User: A glutamate stands out on a helix beside the largely nonpolar binding patch of my target, the putative Se/S carrier protein-like domain-containing protein from Clostridium. How does my nanobody meet this site?

Target sequence, possibly one domain of the protein: MKFKYLVVLVSNNHSTLLYKNLLRKGCEIDLISAPSNISRGCAKAIRFNESDTAIVVQEIKNNKIIVKGIYRIVNENNSISYVPV

Starting nanobody: EVQLLESGGGEVQPGGSLRLSCAASGFTFSDYWMSWYRQAPGKQREWVSIIFTDGSTGYAESVKGRFTISRDNAKNTLYLQMSSLRAEDTAVYYCARSRLDSTLDQFFFAGDYWGQGTLVTVKP

Backbone model:
């Protein structure tokens, strides 16, 4: 599966809440450690696709989840980079 | 160069239906997210619906189940089918070319180009 977006959360509590709610809504998502070139240490992130973007945005707003940033995932020549949206 | 031209607005009774259209030009339509917004008198503009490049859609809760967004990439046209219209749907409806905006104050879909709007009035 090729994910197009990454949202980085401020805390594990927020990442767990968002992840659980998105799974319950049927989104195809992935919970990962935030990439080291974006955030250091313990930060968690959720990867999602374009088709789930409306649900992701609505769940963040409805649950007052604090987001560190949202990035577009760019794959070029065996290299992954993250561009802030 | 980018132009978005809405049409299809008018007066309708409660429970009625309207179909809005937005003719787009000046960009590769199929490469962009497209959305509808609306602004009621004296209120801030609010997001209504979005359609993505893969054809998937999103809706504001206030219109979910009543409005259907669609696009025809061959005709560079965005549509909004509105049904079960209510008085609170009265607004100027705007077509917008959209992107995801991650700023704290605008964690919504942001429009970078807008049409001039088409008025929808739902009479009591």
């Amino acid at each position: 599966m090729k994910f197009k977006y990454l949202v980085v959360l401020v805390s594990n509590n927020h990442s767990t809440l968002l992840y659980k709610n998105l799974l319950r809504k049927g989104c195809e998502i992935d919970l990962i450690s935030a990439p080291s070139n974006i955030s250091r240490g313990c930060a968690k992130a959720i990867r999602f696709n374009e088709s789930d973007t409306a649900i992701v945005v609505q769940e963040i707003k409805n649950n007052k989840i604090i987001v560190k940033g949202i990035y577009r995932i760019v794959n070029e020549n065996n290299s992954i980079s993250y561009v802030p949206v | 160069e980018v132009q978005l031209l809405e049409s299809g607005g008018g007066e309708v009774q409660p429970g009625g239906s309207l179909r809005l259209s937005c003719a787009a030009s000046g960009f590769t339509f199929s490469d962009y997210w497209m959305s509808w917004y609306r602004q009621a008198p004296g209120k801030q503009r609010e997001w209504v619906s979005i359609i993505f490049t893969d054809g998937s859609t999103g809706y504001a809760e206030s219109v979910k189940g009543r409005f259907t967004i669609s696009r025809d990439n061959a005709k560079n046209t965005l549509y909004l089918q509105m049904s079960s219209l209510r008085a609170e749907d009265t607004a100027v409806y705007y077509c917008a070319r959209s992107r995801l905006d991650s700023t704290l104050d605008q964690f919504f879909f942001a429009g970078d180009y807008w049409g001039q709007g088409t008025l929808v009035t739902v009479k009591p």

Advisor: The structures and binding changes here are all computed rather than measured, and reflect how a prediction model rates each variant's interface. Numbering is sequential along each chain and follows no antibody scheme.

That glutamate, target Glu50, meets binder Trp33 in CDR1 and binder Phe52, Thr53 and Asp54 in CDR2. CDR3 covers target Thr53, Ala54 and Val57 along the helix and reaches target Ile70 on a strand.

User: What does the binder edit p.Trp33Val do?

Advisor: Predicted binding is weaker, so the start remains the running best. Binder Trp33 lies against target Tyr5, Glu50 and Thr53 and hydrogen-bonds to Glu50. Valine lacks both the broad ring and its donor, which may be why the variant cannot be placed reliably.

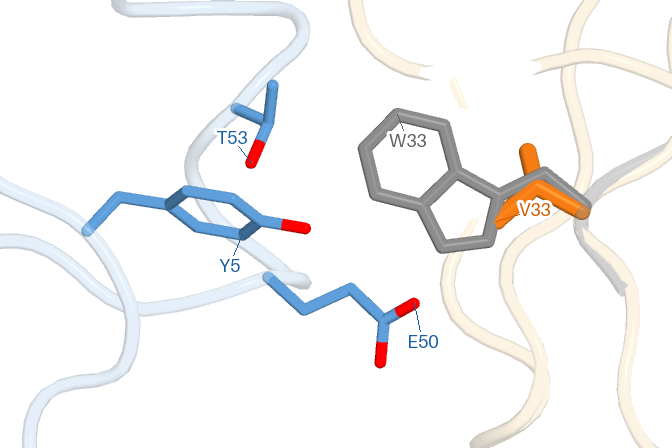
The p.Trp33Val variant on the earlier pose, with the old side chain gray, the new one orange, and target Tyr5, Glu50 and Thr53 blue. Throughout, dashed lines are the polar contacts of just the one model drawn; a bond that most other predictions lack is treated as absent in the text.

User: What about p.Ser102Tyr with p.Asp105Gly, in CDR3?

Advisor: The pair brings a predicted gain and becomes the running best. Binder Ser102 touches only target Ile70, whereas tyrosine spreads over target Val67, Lys68, Gly69 and Ile70 and hydrogen-bonds to the backbone of Val67 and Lys68. Binder position 105 has no steady contact before or after. The wider coverage plausibly helps, though neither edit can take the credit alone.

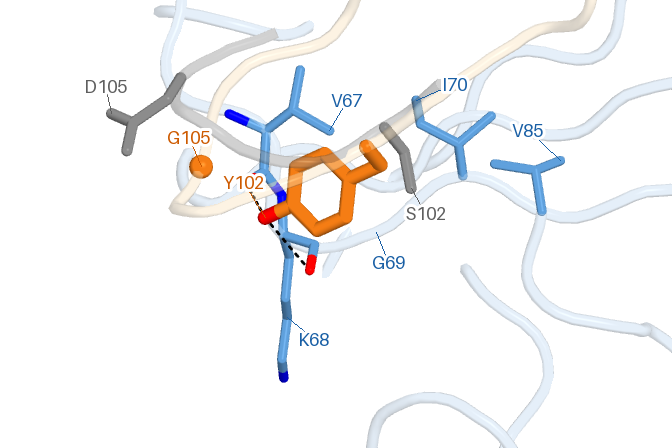
The p.Ser102Tyr and p.Asp105Gly edits with target Val67, Lys68, Gly69 and Ile70.

User: How does p.Trp33His fare?

Advisor: It is expected to be a much weaker binder than the running best, and its placement is uncertain. Histidine is aromatic and can donate a hydrogen bond, but its smaller ring probably cannot span target Tyr5, Glu50 and Thr53 as tryptophan does.

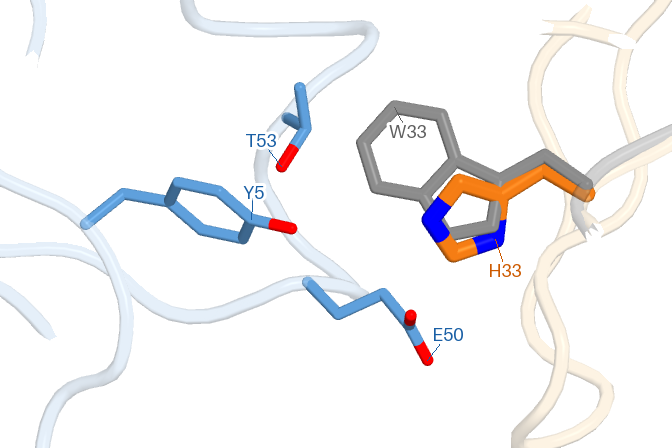
The p.Trp33His variant on the earlier pose, beside target Tyr5, Glu50 and Thr53.

User: And p.Phe52Asn, in CDR2?

Advisor: That gives a large predicted loss. In the running best, binder Phe52 covers target Glu50, Thr53 and Ala54. Asparagine touches only Glu50, and its new hydrogen bond to that residue's backbone apparently cannot repay the lost nonpolar contact with the helix.

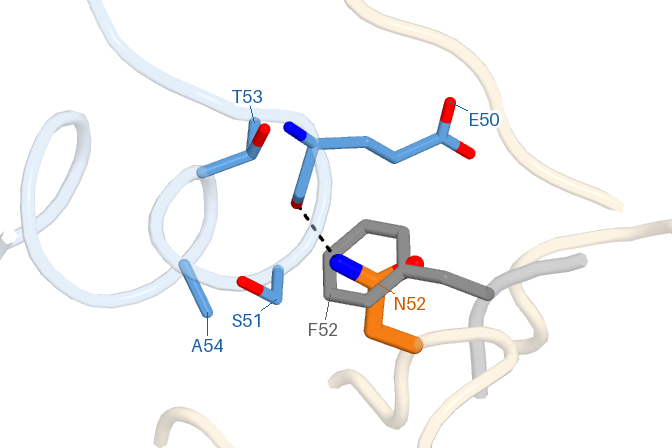
The p.Phe52Asn edit with target Glu50, Ser51, Thr53 and Ala54.

User: What happens with p.Trp33Glu?

Advisor: Predicted binding is far weaker, and no dependable arrangement emerges. The edit removes the ring that rests on target Tyr5 and Thr53, and it would replace a hydrogen bond to target Glu50 with a likely repulsion between negative charges.

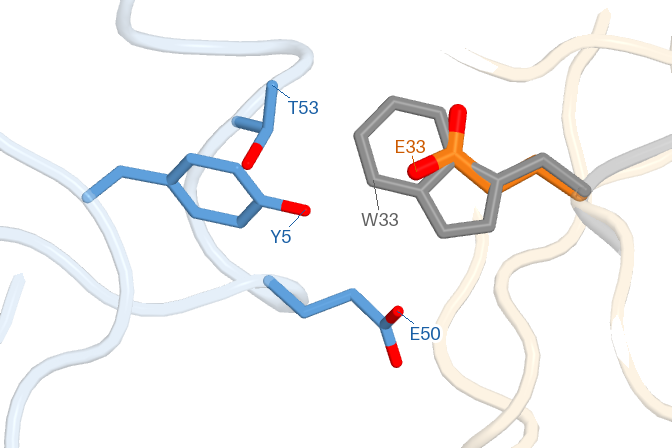
The p.Trp33Glu variant on the earlier pose, near target Tyr5, Glu50 and Thr53.

User: How about p.Phe52Tyr together with p.Gly58Leu?

Advisor: The predicted loss is large, and the complex is too uncertain to show new contacts. Beforehand, binder Phe52 sits on the target helix and binder Gly58 just grazes target Ala54. The added hydroxyl or the leucine could crowd that surface, but this variant cannot separate them.

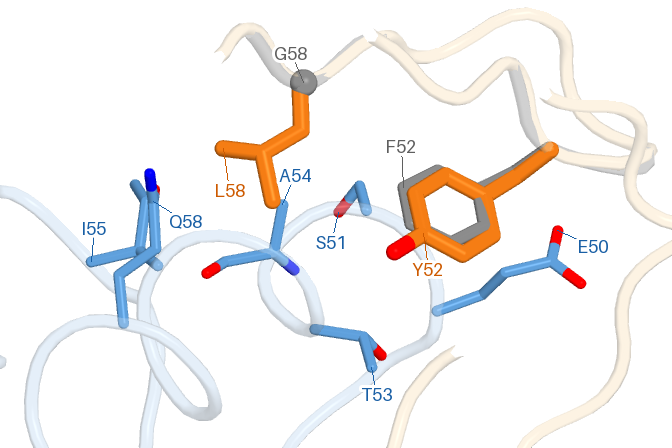
The p.Phe52Tyr and p.Gly58Leu variant on the earlier pose, with target Glu50, Thr53, Ala54 and Gln58.

User: What does p.Phe107Leu do in CDR3?

Advisor: This variant is expected to be a much stronger binder and becomes the running best. Phenylalanine contacts target Val56, Val57, Ile60 and Ile70, while leucine keeps only Val57 and Ile70. Elsewhere, however, binder Leu100 gains contact with target Ile70, and binder Gly105 forms a backbone-to-backbone hydrogen bond with target Val67. The smaller side chain may let the whole loop settle more snugly.

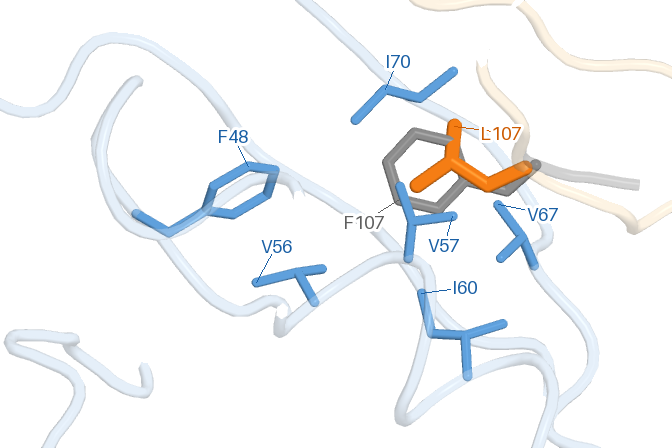
The p.Phe107Leu edit among target Val56, Val57, Ile60, Val67 and Ile70.

User: And p.Ser56Tyr, in CDR2?

Advisor: Predicted binding is much weaker. Serine and tyrosine both rest against target Ser51, so the contacts do not explain the difference.

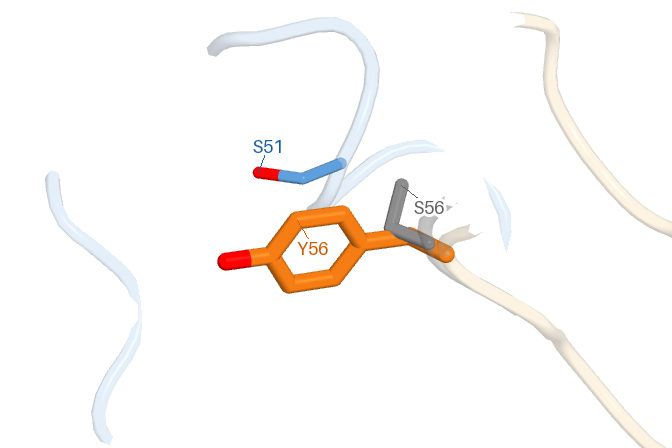
The p.Ser56Tyr edit beside target Ser51.

User: What comes of combining p.Phe52Ser and p.Tyr102Ile?

Advisor: The result is a predicted loss. Binder Ser52 keeps target Glu50 but gives up target Thr53 and Ala54, while the binder's own Thr53 gains a backbone hydrogen bond to Glu50. Binder Ile102 still touches target Val67 and Ile70 and adds Gly69, without tyrosine's hydrogen bonds. Reduced helix coverage is a plausible cause, although the two effects are entangled.

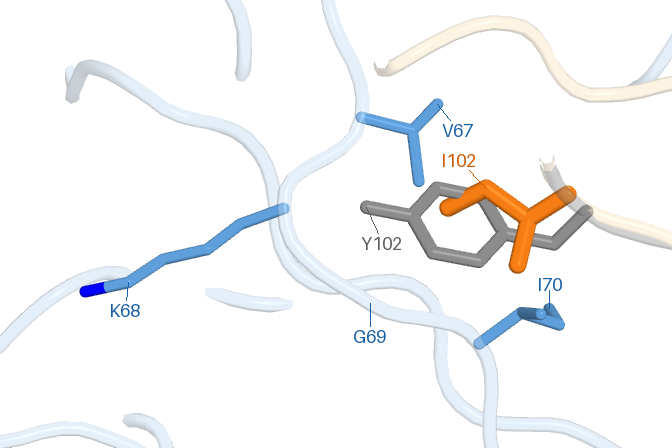
The p.Tyr102Ile edit with target Val67, Lys68, Gly69 and Ile70.

User: What about p.Tyr102Leu alone?

Advisor: Predicted binding is stronger, making this the running best. Leucine gives up tyrosine's hydrogen bonds to the backbone of target Val67 and Lys68, keeps contact with Val67 and Ile70, and adds Gly69. A good nonpolar fit seems to matter more on this stretch than those bonds, which must compete with water.

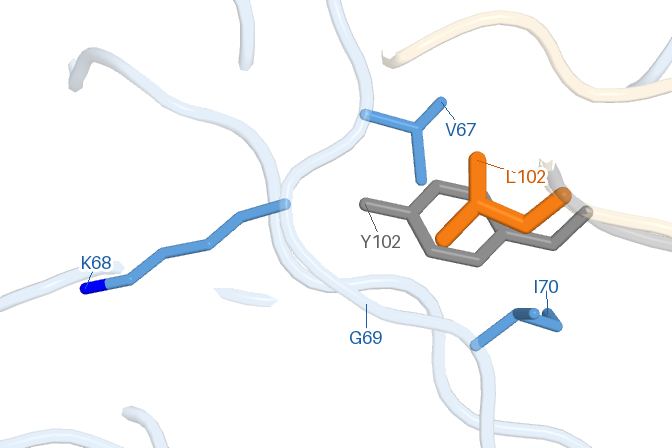
The p.Tyr102Leu edit with target Val67, Lys68, Gly69 and Ile70.

User: How does p.Gly105Val compare?

Advisor: It produces a large predicted loss. The backbone hydrogen bond between binder Gly105 and target Val67 disappears, and valine finds no lasting contact. Binder Asp54 also loses a backbone hydrogen bond to target Glu50. Glycine may permit a loop shape that the branched valine resists.

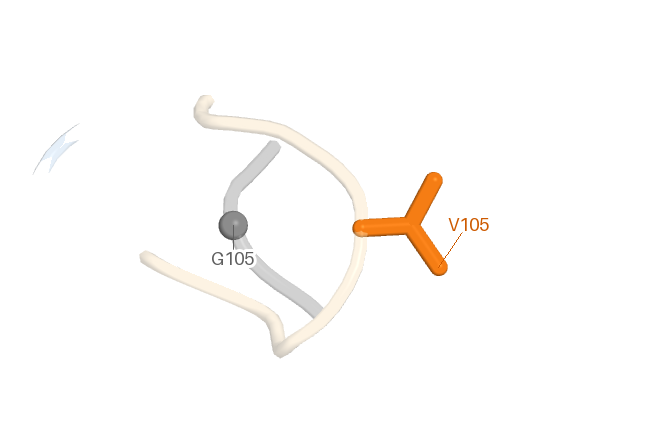
The p.Gly105Val edit with the old binder laid onto the new pose and no target residue close enough to draw.

User: And p.Phe109Leu, further along CDR3?

Advisor: This is expected to be a weaker binder. Phenylalanine covers target Thr53, Ala54 and Val57, and leucine misses Thr53. Binder Phe52 also loses touch with target Ala54, and binder Tyr59 loses its backbone hydrogen bond to target Gln58. The ring may therefore help seat CDR2 on the helix too.

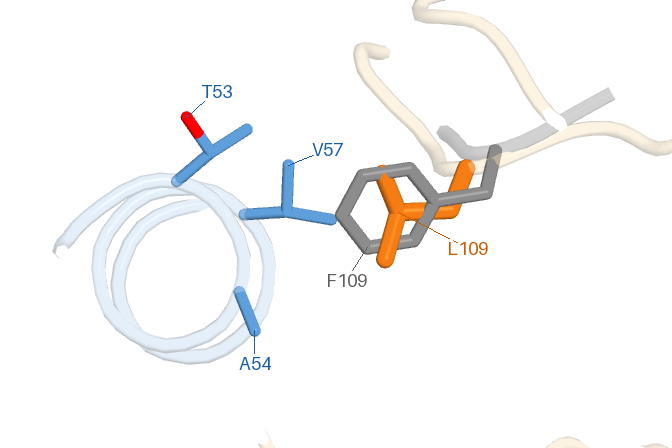
The p.Phe109Leu edit with target Thr53, Ala54 and Val57.

User: What does p.Phe52Met change?

Advisor: Predicted binding is about the same, and the running best keeps phenylalanine. Methionine likewise covers target Glu50, Thr53 and Ala54, while a backbone hydrogen bond to Glu50 shifts from binder Asp54 to binder Thr53. This suggests that nonpolar reach matters here more than aromaticity.

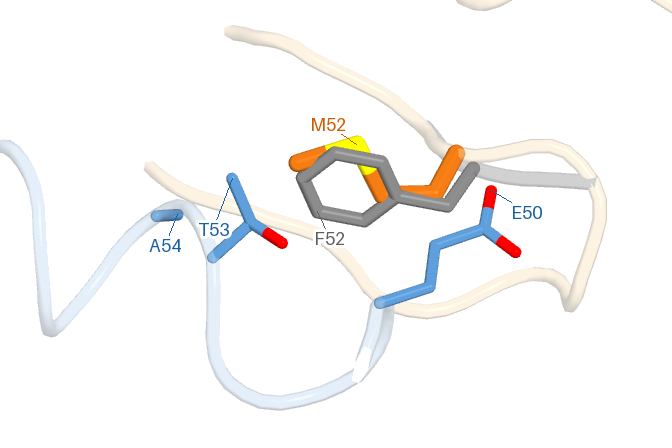
The p.Phe52Met edit with target Glu50, Thr53 and Ala54.

User: How about p.Gly58Val?

Advisor: Predicted binding becomes far weaker. Valine sits against target Ala54, which glycine only brushes, but binder Ser56 parts from target Ser51 and binder Tyr59 loses its backbone hydrogen bond to target Gln58. The added bulk probably wedges CDR2 away from the helix.

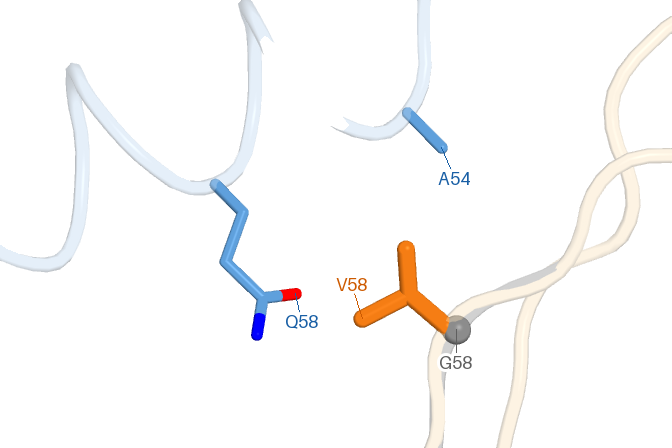
The p.Gly58Val edit near target Ala54 and Gln58, with the old binder laid onto the new pose.

User: What happens with p.Trp33Asn?

Advisor: A large predicted loss follows, with no trustworthy placement on the target. Asparagine can donate a hydrogen bond, but it is probably too short to reproduce tryptophan's bond to target Glu50 while also covering target Tyr5 and Thr53.

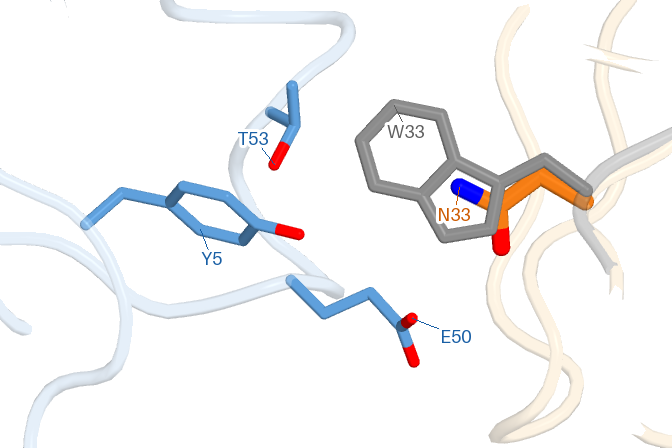
The p.Trp33Asn variant on the earlier pose, with target Tyr5, Glu50 and Thr53.

User: And p.Gly58Tyr with p.Leu107Asn?

Advisor: The variant is expected to be a far weaker binder, and its contacts are unresolved. Tyrosine would put a bulky ring where glycine skims target Ala54, and asparagine would put a polar amide where leucine meets target Val57 and Ile70. Either or both could be responsible.

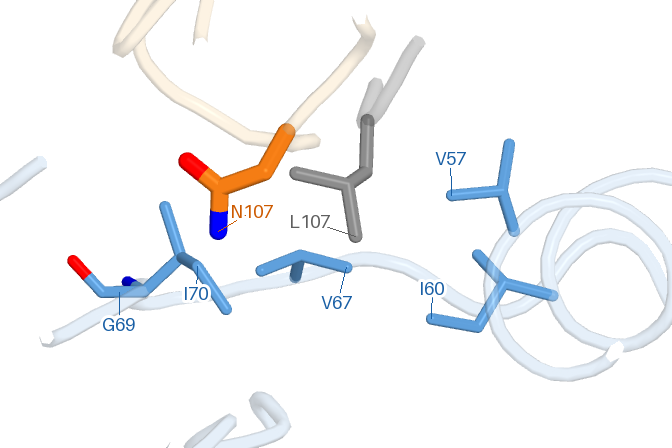
The p.Leu107Asn edit on the earlier pose, with target Val57, Ile60, Val67 and Ile70.

User: What about p.Thr53Leu in CDR2 with p.Leu100Ile in CDR3?

Advisor: Predicted binding is much weaker, with no convincing docked structure. Binder Thr53 hydrogen-bonds to target Glu50, which a leucine side chain cannot do. Binder Leu100 lies against target Thr53 and Ile70, where isoleucine's earlier branch might fit differently. The share of each edit is unknown.

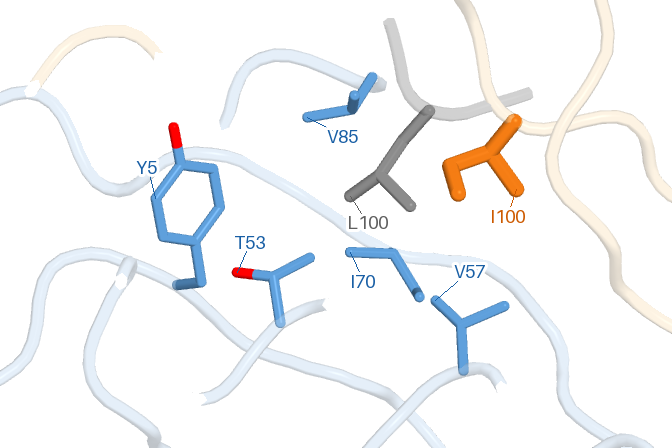
The p.Leu100Ile edit with target Tyr5, Thr53, Val57, Ile70 and Val85.

User: How do p.Ser98Thr and p.Asp101Ser fare together?

Advisor: They leave predicted binding essentially unchanged and are not carried forward. Neither CDR3 position touches the target consistently before or after, which probably explains the tolerance.

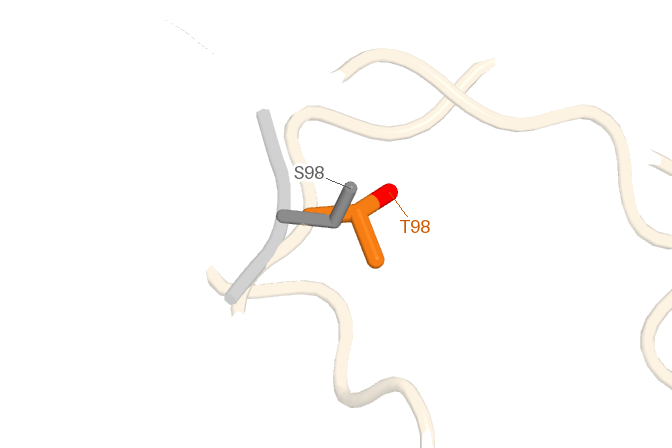
The p.Ser98Thr edit, with no target residue near enough to draw.

User: What about p.Phe52Asn with p.Leu100Ile?

Advisor: Together they give a large predicted loss. Binder Asn52 again bonds to the backbone of target Glu50 while leaving target Thr53 and Ala54, and binder Asp54 loses its backbone hydrogen bond to Glu50. Binder Ile100 keeps target Thr53 and Ile70 and adds Val85. Since p.Phe52Asn alone has a large predicted cost in an earlier design, it may suffice here, leaving isoleucine's effect open.

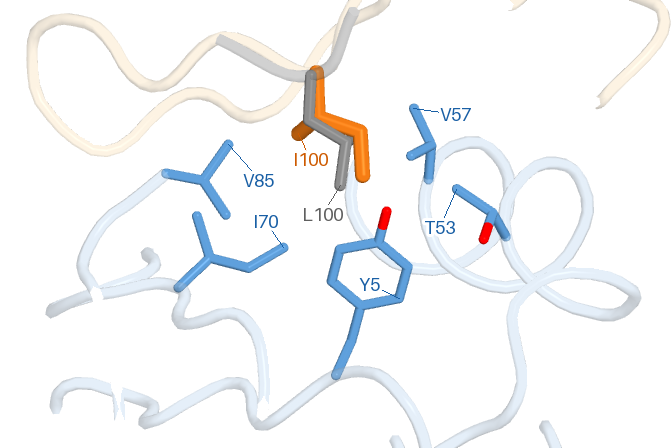
The p.Leu100Ile edit among target Tyr5, Thr53, Val57, Ile70 and Val85.

User: Which design is best overall?

Advisor: It is the variant that differs from the start by p.Ser102Leu, p.Asp105Gly and p.Phe107Leu. Its interface is confidently modelled, and it is expected to be a much stronger binder than the start.

Its sequence is: EVQLLESGGGEVQPGGSLRLSCAASGFTFSDYWMSWYRQAPGKQREWVSIIFTDGSTGYAESVKGRFTISRDNAKNTLYLQMSSLRAEDTAVYYCARSRLDLTLGQLFFAGDYWGQGTLVTVKP

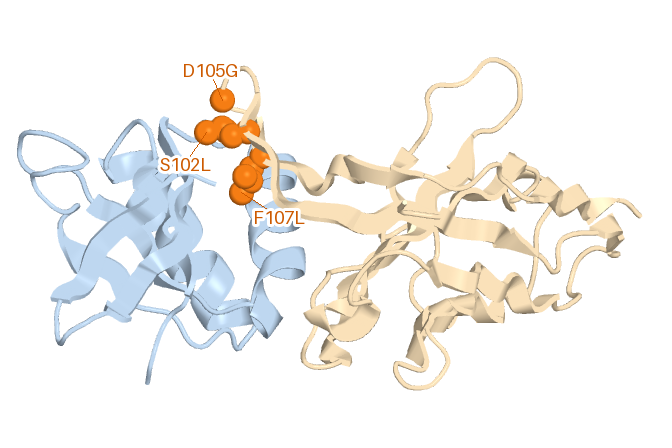
The whole final complex, with the target pale blue, the binder pale orange and the side chains that differ from the start as orange spheres.

User: What does this target want from a binder?

Advisor: Around target Glu50, the predictions favor tryptophan at binder position 33, which offers a broad ring and a hydrogen bond donor together. Binder position 52 suits a large nonpolar side chain, phenylalanine or methionine, and binder position 109 covers the helix better with phenylalanine than with leucine. Binder Thr53 also bonds to Glu50, though its contribution is not isolated.

Across target Val57, Val67, Gly69 and Ile70, the predictions favor leucine over tyrosine at binder position 102 and over phenylalanine at 107, with binder Leu100 alongside. They also favor keeping binder Gly58, Gly105 and Ser56 small, the glycines probably because they let backbone hydrogen bonds form at or near them.

The edits to avoid, on these predictions, are replacing binder Trp33, putting a short polar residue at binder position 52, and adding bulk at binder positions 56, 58 or 105. An extra contact or hydrogen bond appears to be worth little here if it costs the close fit of the surrounding loops.